Engineer: The binder covers a helical surface of a coiled coil domain-containing protein from Chromatiaceae, where charged side chains mix with a few aromatic and aliphatic ones.

The target is: MSKSRDEYIAAMKKQLDEWSEHIADLEKKGHKIKEDARVEYEEHLAALHTRRAEGEKKLAEMRAATESTWEQVKLETDNVWEAFKDSYQAFTAHFK

The starting 83-residue minibinder is: SVEETVAALIRRIEALQEQLRETFRRLRGRPNPELEQVARRAERKVRELERELRRAERMEGGDQRAALRNIGSNLEYIRATLR

Folding the sequences together gives this model.
């Protein structure tokens, strides 16, 4: 059980690191955004930062979870992962 | 090589599909609504990653390597979620 939790936490951390790389890549492309799309770009970027911060919070909760709360925290964490994926796909589809 | 990486990812997808069958078997004997929701999402994600892998096979260069790395990370996340 603790070994499985450690493995999940490691996988979460790796995903969060990749999310940070994705956000950094999008930030580098920011100088190419048209003026009329700049507000929308900033809103999408802010949403990605928010989702990453939620992921970090879930990582901390996972480390503190008891056996009885473990499965609920996994579901909540998966919800945050889905939200980030959706936000990132929408961003890259719109701003390429 | 890219071919070796793709073959390894295919084997990991197959292993996850077996792990999902085991997970659903356990859930039948000891229901857990939260784990069941995660497992059902994982099943859909694995199918999506298989399709993404087929698309990635037709890509080239840095984009291909990034896609394969992302698939691998997502497969590892799913595996850990089901343990």

Analyst: Every structure and outcome here is predicted by a model, and none is measured. The binder meets the target through its second and third helices. Each variant carries swaps in the binder and is compared with the baseline, the best design so far.

Engineer: Does phenylalanine in place of Ala66 give the target a stronger partner?

Analyst: Yes, a far stronger one in the prediction, and it becomes the baseline. Ala66, on helix 3, has no steady contact, whereas the ring rests against target His22, plausibly covering surface a methyl group cannot reach. Elsewhere, binder Arg44, Lys45 and Asn74 gain contacts with target Glu82, Trp81 and Gln15 respectively, while binder Glu48 loses its salt bridge to target Lys85.

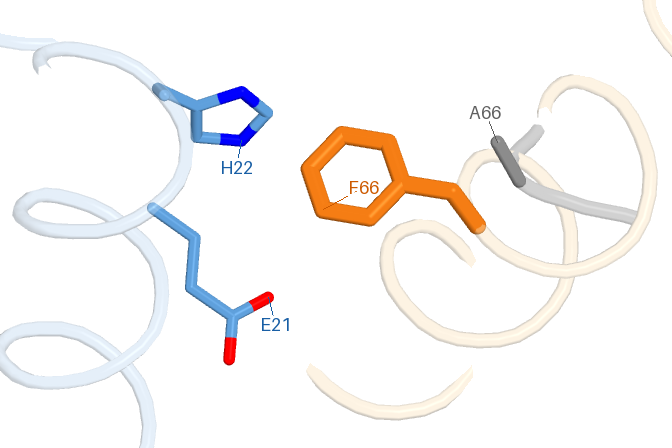
Phenylalanine (orange) in place of Ala66 (gray), with target Glu21 and His22 in blue. Each close-up shows one of several predicted models, with close polar atoms joined by dashes; only those that persist from model to model count as bonds in the text.

Engineer: Tell me what phenylalanine in place of Val38 does to affinity.

Analyst: It lowers predicted affinity sharply. Val38, on helix 2, only grazes target Leu75, and with the ring the model finds no reliable pose. The contacts don't explain why.

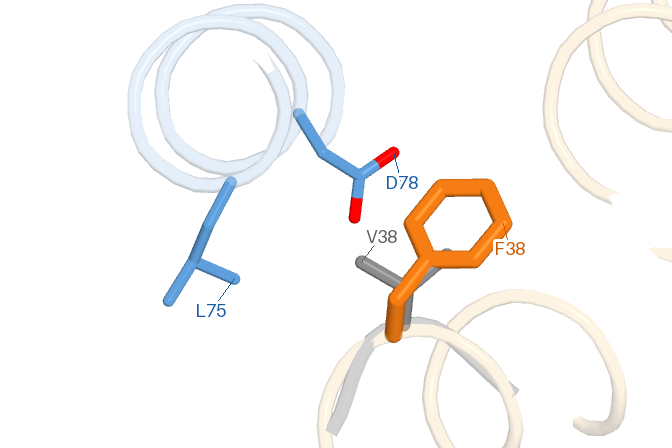
Phenylalanine in place of Val38, overlaid on the baseline pose, with target Leu75 and Asp78.

Engineer: If the baseline acquires arginine in place of Glu34, which way does binding move?

Analyst: Far downward, the model predicts. Glu34, on helix 2, lies against target Glu71. A positive charge would seem to suit that neighbor, yet the variant cannot be placed with confidence.

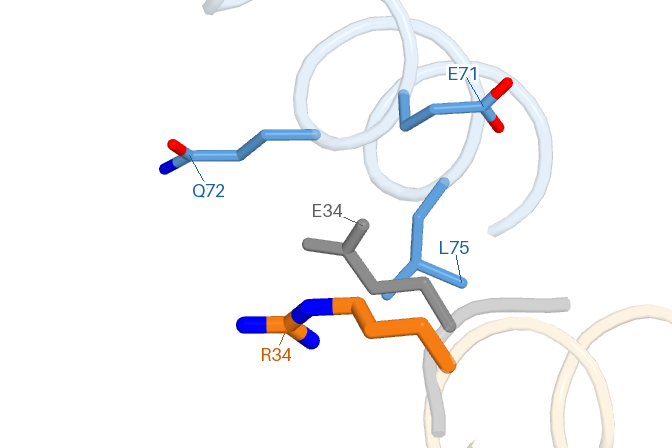
Arginine in place of Glu34, overlaid on the baseline pose, with target Glu71, Gln72 and Leu75.

Engineer: Do asparagine in place of Lys45 and phenylalanine in place of Glu52 make a stronger partner?

Analyst: No, a much weaker one is predicted, with an uncertain pose. On helix 2, Lys45 lies against target Trp81 and pairs with target Glu82, while Glu52 just brushes target Gln89. Short, neutral asparagine would forfeit the salt bridge, but either swap could be responsible.

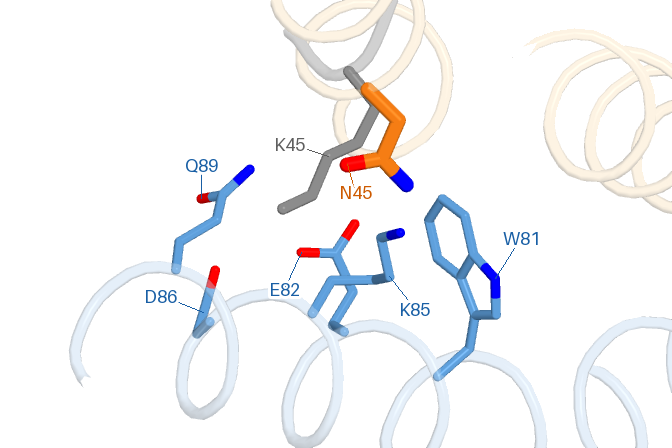
Asparagine in place of Lys45, overlaid on the baseline pose, with target Trp81, Glu82 and Lys85.

Engineer: What do arginine in place of Gln37 and phenylalanine in place of Tyr77 do to affinity?

Analyst: They lower computed affinity greatly and leave no dependable pose. Gln37, on helix 2, touches target Leu75. Tyr77, on helix 3, nestles among target Tyr8, Ala11, Met12, Gln15 and Trp81, hydrogen bonding to target Tyr8 and Asp78. Losing its hydroxyl may matter, though the swaps aren't separated.

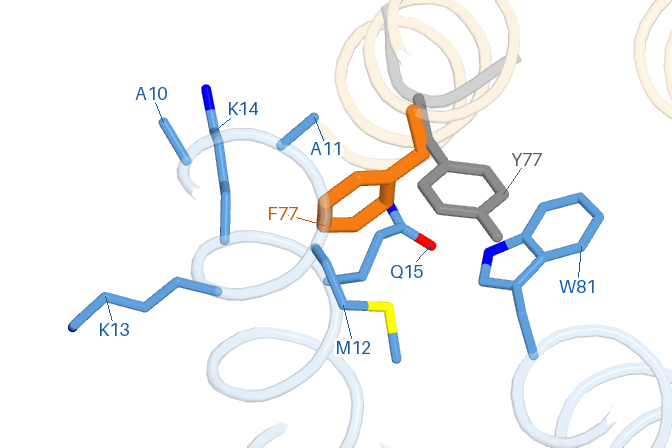
Phenylalanine in place of Tyr77, overlaid on the baseline pose, with target Ala11, Met12, Gln15 and Trp81.

Engineer: With valine in place of Arg41, where would binding go?

Analyst: Most likely a long way down, with no settled pose. Arg41, on helix 2, forms a salt bridge with target Asp78 and a hydrogen bond to target Asn79. Valine's small hydrocarbon side chain can supply neither.

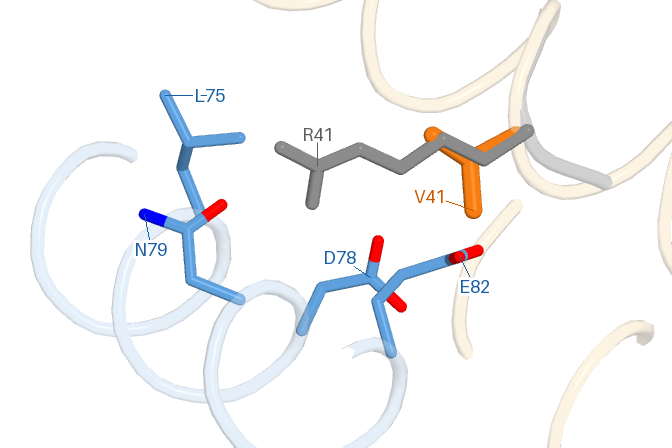
Valine in place of Arg41, overlaid on the baseline pose, with target Asp78 and Asn79.

Engineer: Is the binder a stronger partner with alanine in place of Arg69?

Analyst: No, it is modelled as far weaker, and its placement becomes unreliable. Arg69, on helix 3, hardly meets target Glu18, so direct contacts explain little. Its charge may complement that acidic patch from a distance.

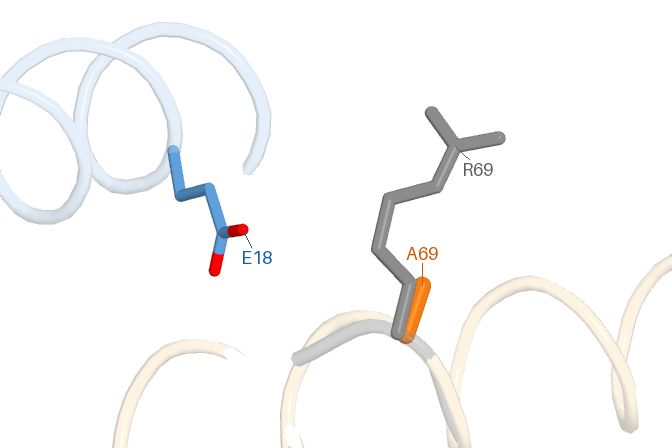
Alanine in place of Arg69, overlaid on the baseline pose, with target Glu18.

Engineer: Tell me how tyrosine in place of Arg41 affects affinity.

Analyst: Predicted affinity drops steeply, and no convincing pose emerges. Tyrosine is large and can hydrogen bond, but cannot replace arginine's salt bridge to target Asp78, which suggests bulk alone is insufficient.

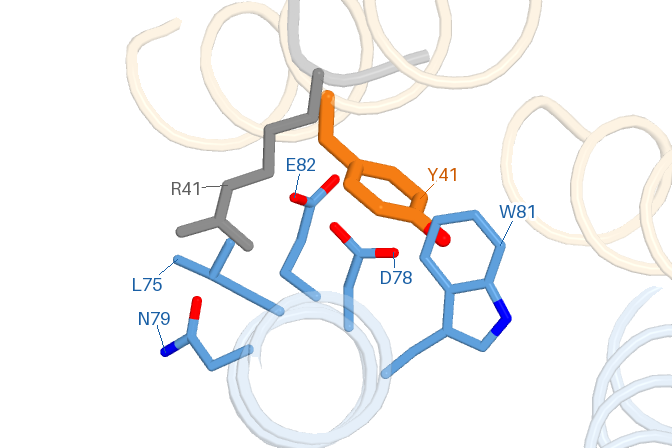
Tyrosine in place of Arg41, overlaid on the baseline pose, with target Asp78, Asn79 and Glu82.

Engineer: Suppose we have tyrosine in place of Glu52 and aspartate in place of Arg83. Which way does binding move?

Analyst: Sharply downward, most likely, with the pose in doubt. Arg83, in the terminal loop, touches target Ser4 and pairs with target Glu7, which aspartate might repel. Glu52 only skims target Gln89, but its swap may contribute too.

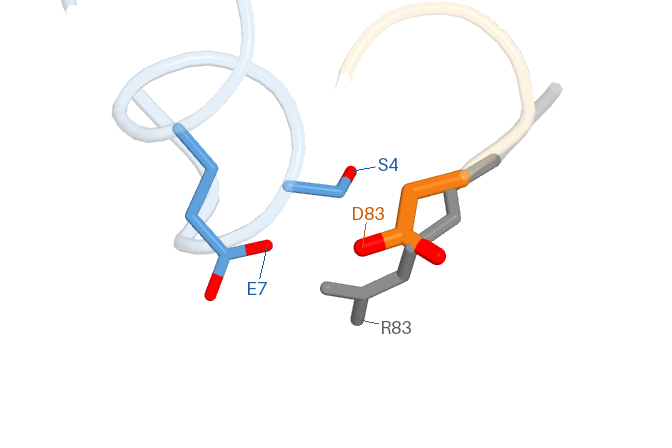
Aspartate in place of Arg83, overlaid on the baseline pose, with target Ser4 and Glu7.

Engineer: Does asparagine in place of Ser73 yield a stronger partner?

Analyst: No, a far weaker one is expected, without a trustworthy pose. Ser73, on helix 3, has a backbone hydrogen bond with target Gln15 and another hydrogen bond to target Glu18. Asparagine is also polar, but perhaps too large for that arrangement.

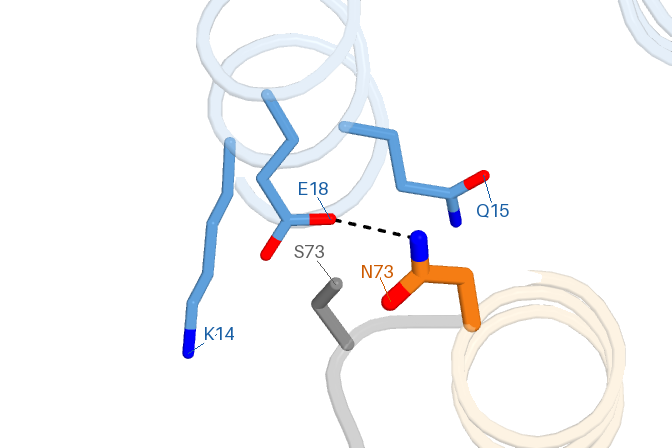
Asparagine in place of Ser73, with target Lys14, Gln15 and Glu18.

Engineer: What happens to affinity with arginine in place of Glu34 and arginine in place of Lys45?

Analyst: Predicted affinity rises, and both swaps enter the baseline. Arg34 keeps the contact with target Glu71 and adds a salt bridge to it. Arg45 still lies against target Trp81 and pairs with target Glu82, but its broader charged group also engages target Asp78. Binder Gln37 loses its packing against target Leu75. Since Arg34 alone fares badly, Arg45 appears to make the difference, although its effect without Arg34 is unknown.

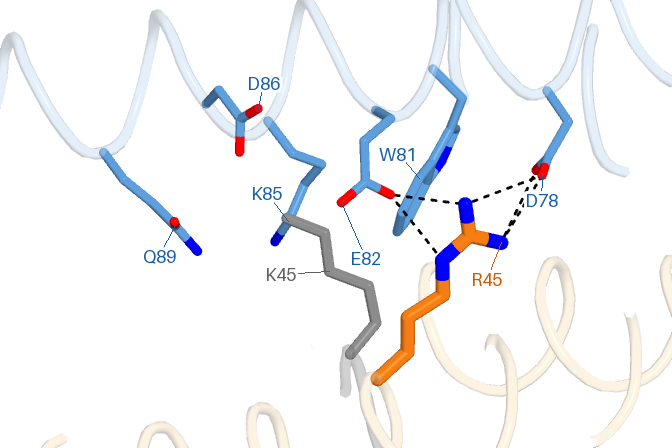
Arginine in place of Lys45, with target Asp78, Trp81 and Glu82.

Engineer: If this baseline acquires phenylalanine in place of Val38, where does binding go?

Analyst: Upward, the model predicts, and the swap is kept. Valine has no steady contact here, while the ring settles against target Lys74, Leu75 and Asp78. Binder Arg34 gains contacts with target Leu75 and the backbone of target Glu71; binder Arg69 and Asn70 lose their links to target Glu21 and Glu18 respectively. The same swap fares badly without the new arginines, so they may hold helix 2 where the ring can fit.

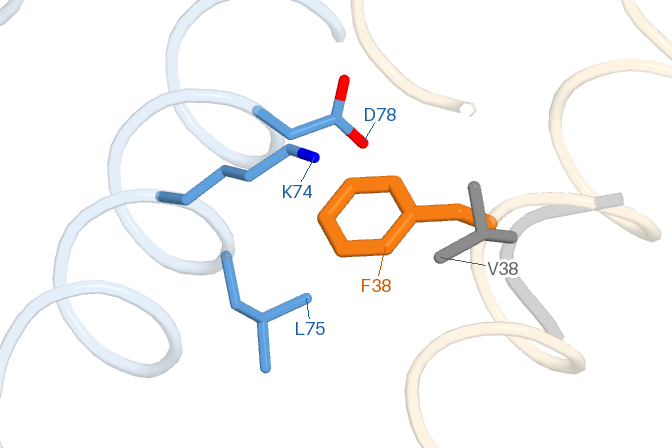
Phenylalanine in place of Val38, with target Lys74, Leu75 and Asp78.

Engineer: Would methionine in place of Gln37 give a stronger partner?

Analyst: No, an equivalent one in the prediction, so Gln37 stays. Methionine leans on target Leu75, which glutamine merely grazes, and binder Arg69 regains its salt bridge to target Glu21. Added contacts need not bring an advantage.

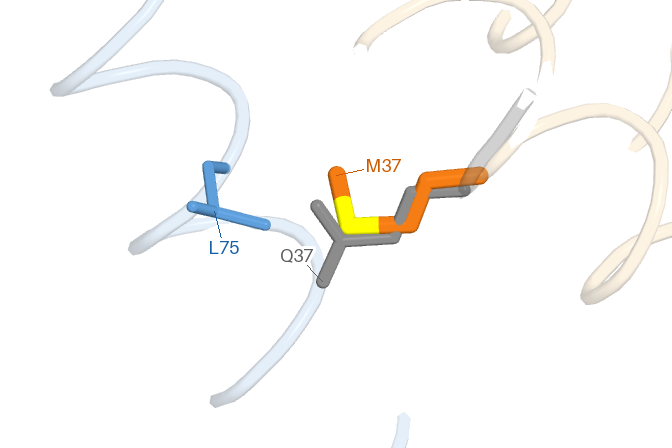
Methionine in place of Gln37, with target Leu75.

Engineer: Tell me what threonine in place of Arg83 does to affinity.

Analyst: It leaves computed affinity about the same, and the baseline stands. The salt bridge to target Glu7 gives way to packing against target Ser4, while binder Arg69 pairs with target Glu21. The terminal salt bridge looks dispensable.

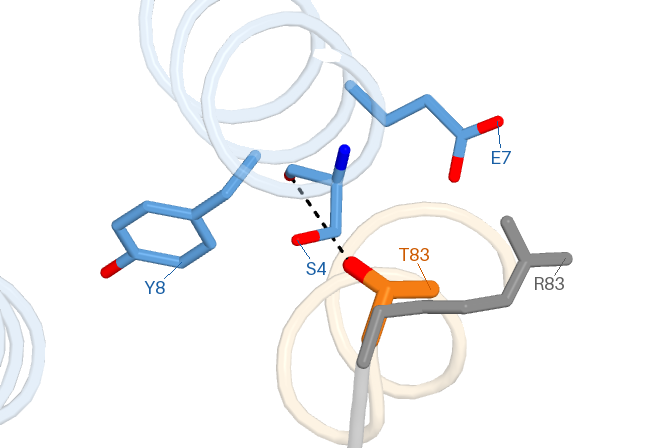
Threonine in place of Arg83, with target Ser4, Glu7 and Tyr8.

Engineer: Which direction would binding take with glutamate in place of Arg41?

Analyst: Steeply downward, most likely, with no credible pose. Glutamate puts negative charge where arginine engages target Asp78 and Asn79. Together with valine and tyrosine, this points to a need for arginine's positive charge and reach.

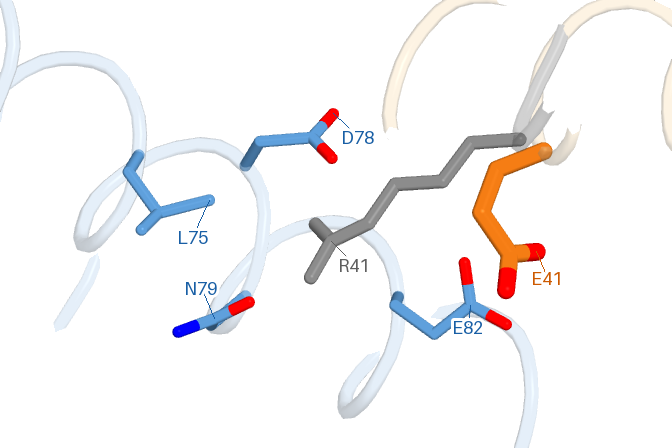
Glutamate in place of Arg41, overlaid on the baseline pose, with target Asp78, Asn79 and Glu82.

Engineer: Does tyrosine in place of Phe38 make a stronger partner?

Analyst: No, the model rates it about equal, so Phe38 remains. Tyrosine still rests against target Lys74 and Asp78, and trades packing on target Leu75 for a hydrogen bond to its backbone. Binder Arg69 again pairs with target Glu21. Either ring seems to serve in this setting.

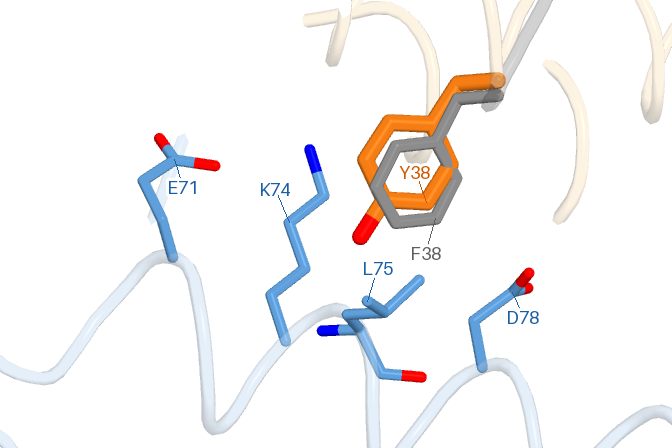
Tyrosine in place of Phe38, with target Lys74, Leu75 and Asp78.

Engineer: What does histidine in place of Arg83 do to affinity?

Analyst: Predicted affinity is essentially unchanged, and the swap isn't kept. Like threonine, histidine touches target Ser4 and gives up target Glu7. Binder Arg79 picks up that glutamate and binder Arg69 pairs with target Glu18 and Glu21, possibly compensating, while binder Glu52 loses a hydrogen bond to target Gln89.

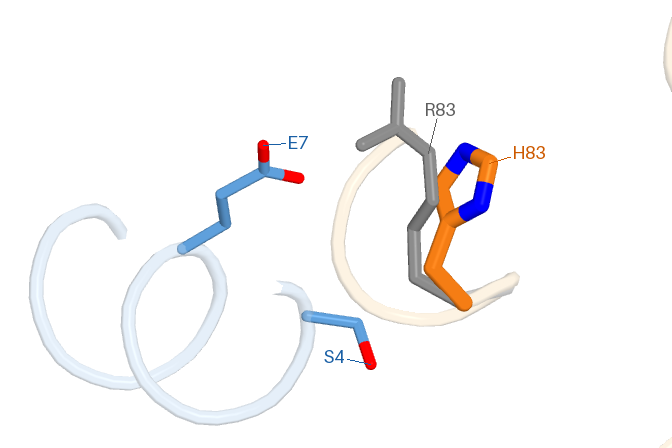
Histidine in place of Arg83, with target Ser4 and Glu7.

Engineer: If the baseline takes glutamine in place of Tyr77, how does binding move?

Analyst: Far downward in the prediction, and the pose becomes uncertain. Glutamine can hydrogen bond, but probably cannot fill the ring's space among target Tyr8, Ala11, Met12, Gln15 and Trp81 while reaching target Asp78.

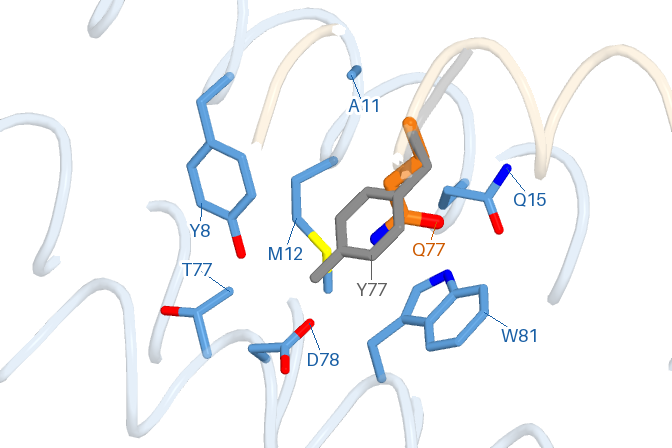
Glutamine in place of Tyr77, overlaid on the baseline pose, with target Tyr8, Met12, Asp78 and Trp81.

Engineer: Which design comes out best overall?

Analyst: The one carrying Arg34, Phe38, Arg45 and Phe66. It is predicted to bind far better than the start, with a confidently modelled interface.

Its sequence is: SVEETVAALIRRIEALQEQLRETFRRLRGRPNPRLEQFARRAERRVRELERELRRAERMEGGDQRFALRNIGSNLEYIRATLR

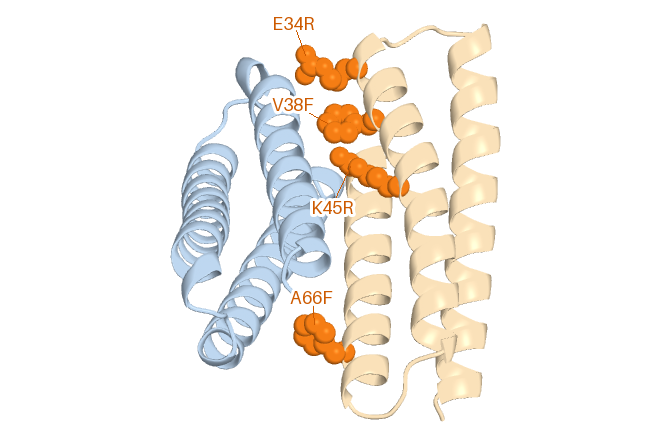
The final complex, with the target pale blue, the binder pale orange and side chains that differ from the start as orange spheres.

Engineer: So what does this target want from a binder?

Analyst: On binder helix 2, the predictions favor arginines at 41 and 45, facing the acidic patch of target Asp78 and Glu82. They also favor an aromatic ring at 38 against target Lys74 and Leu75, but only once binder Arg34 and Arg45 are present.

On helix 3, they favor phenylalanine at 66 against target His22, a small hydrogen-bonding serine at 73, and tyrosine at 77 beside target Tyr8 and Trp81. Binder Arg69 is worth keeping despite its shifting contacts.

Binder position 37 tolerates methionine, and 83 tolerates threonine or histidine. The predictions argue against neutral or acidic side chains at 41, enlarging Ser73, removing the ring at 77, or introducing Arg34 or Phe38 without the swaps that support them.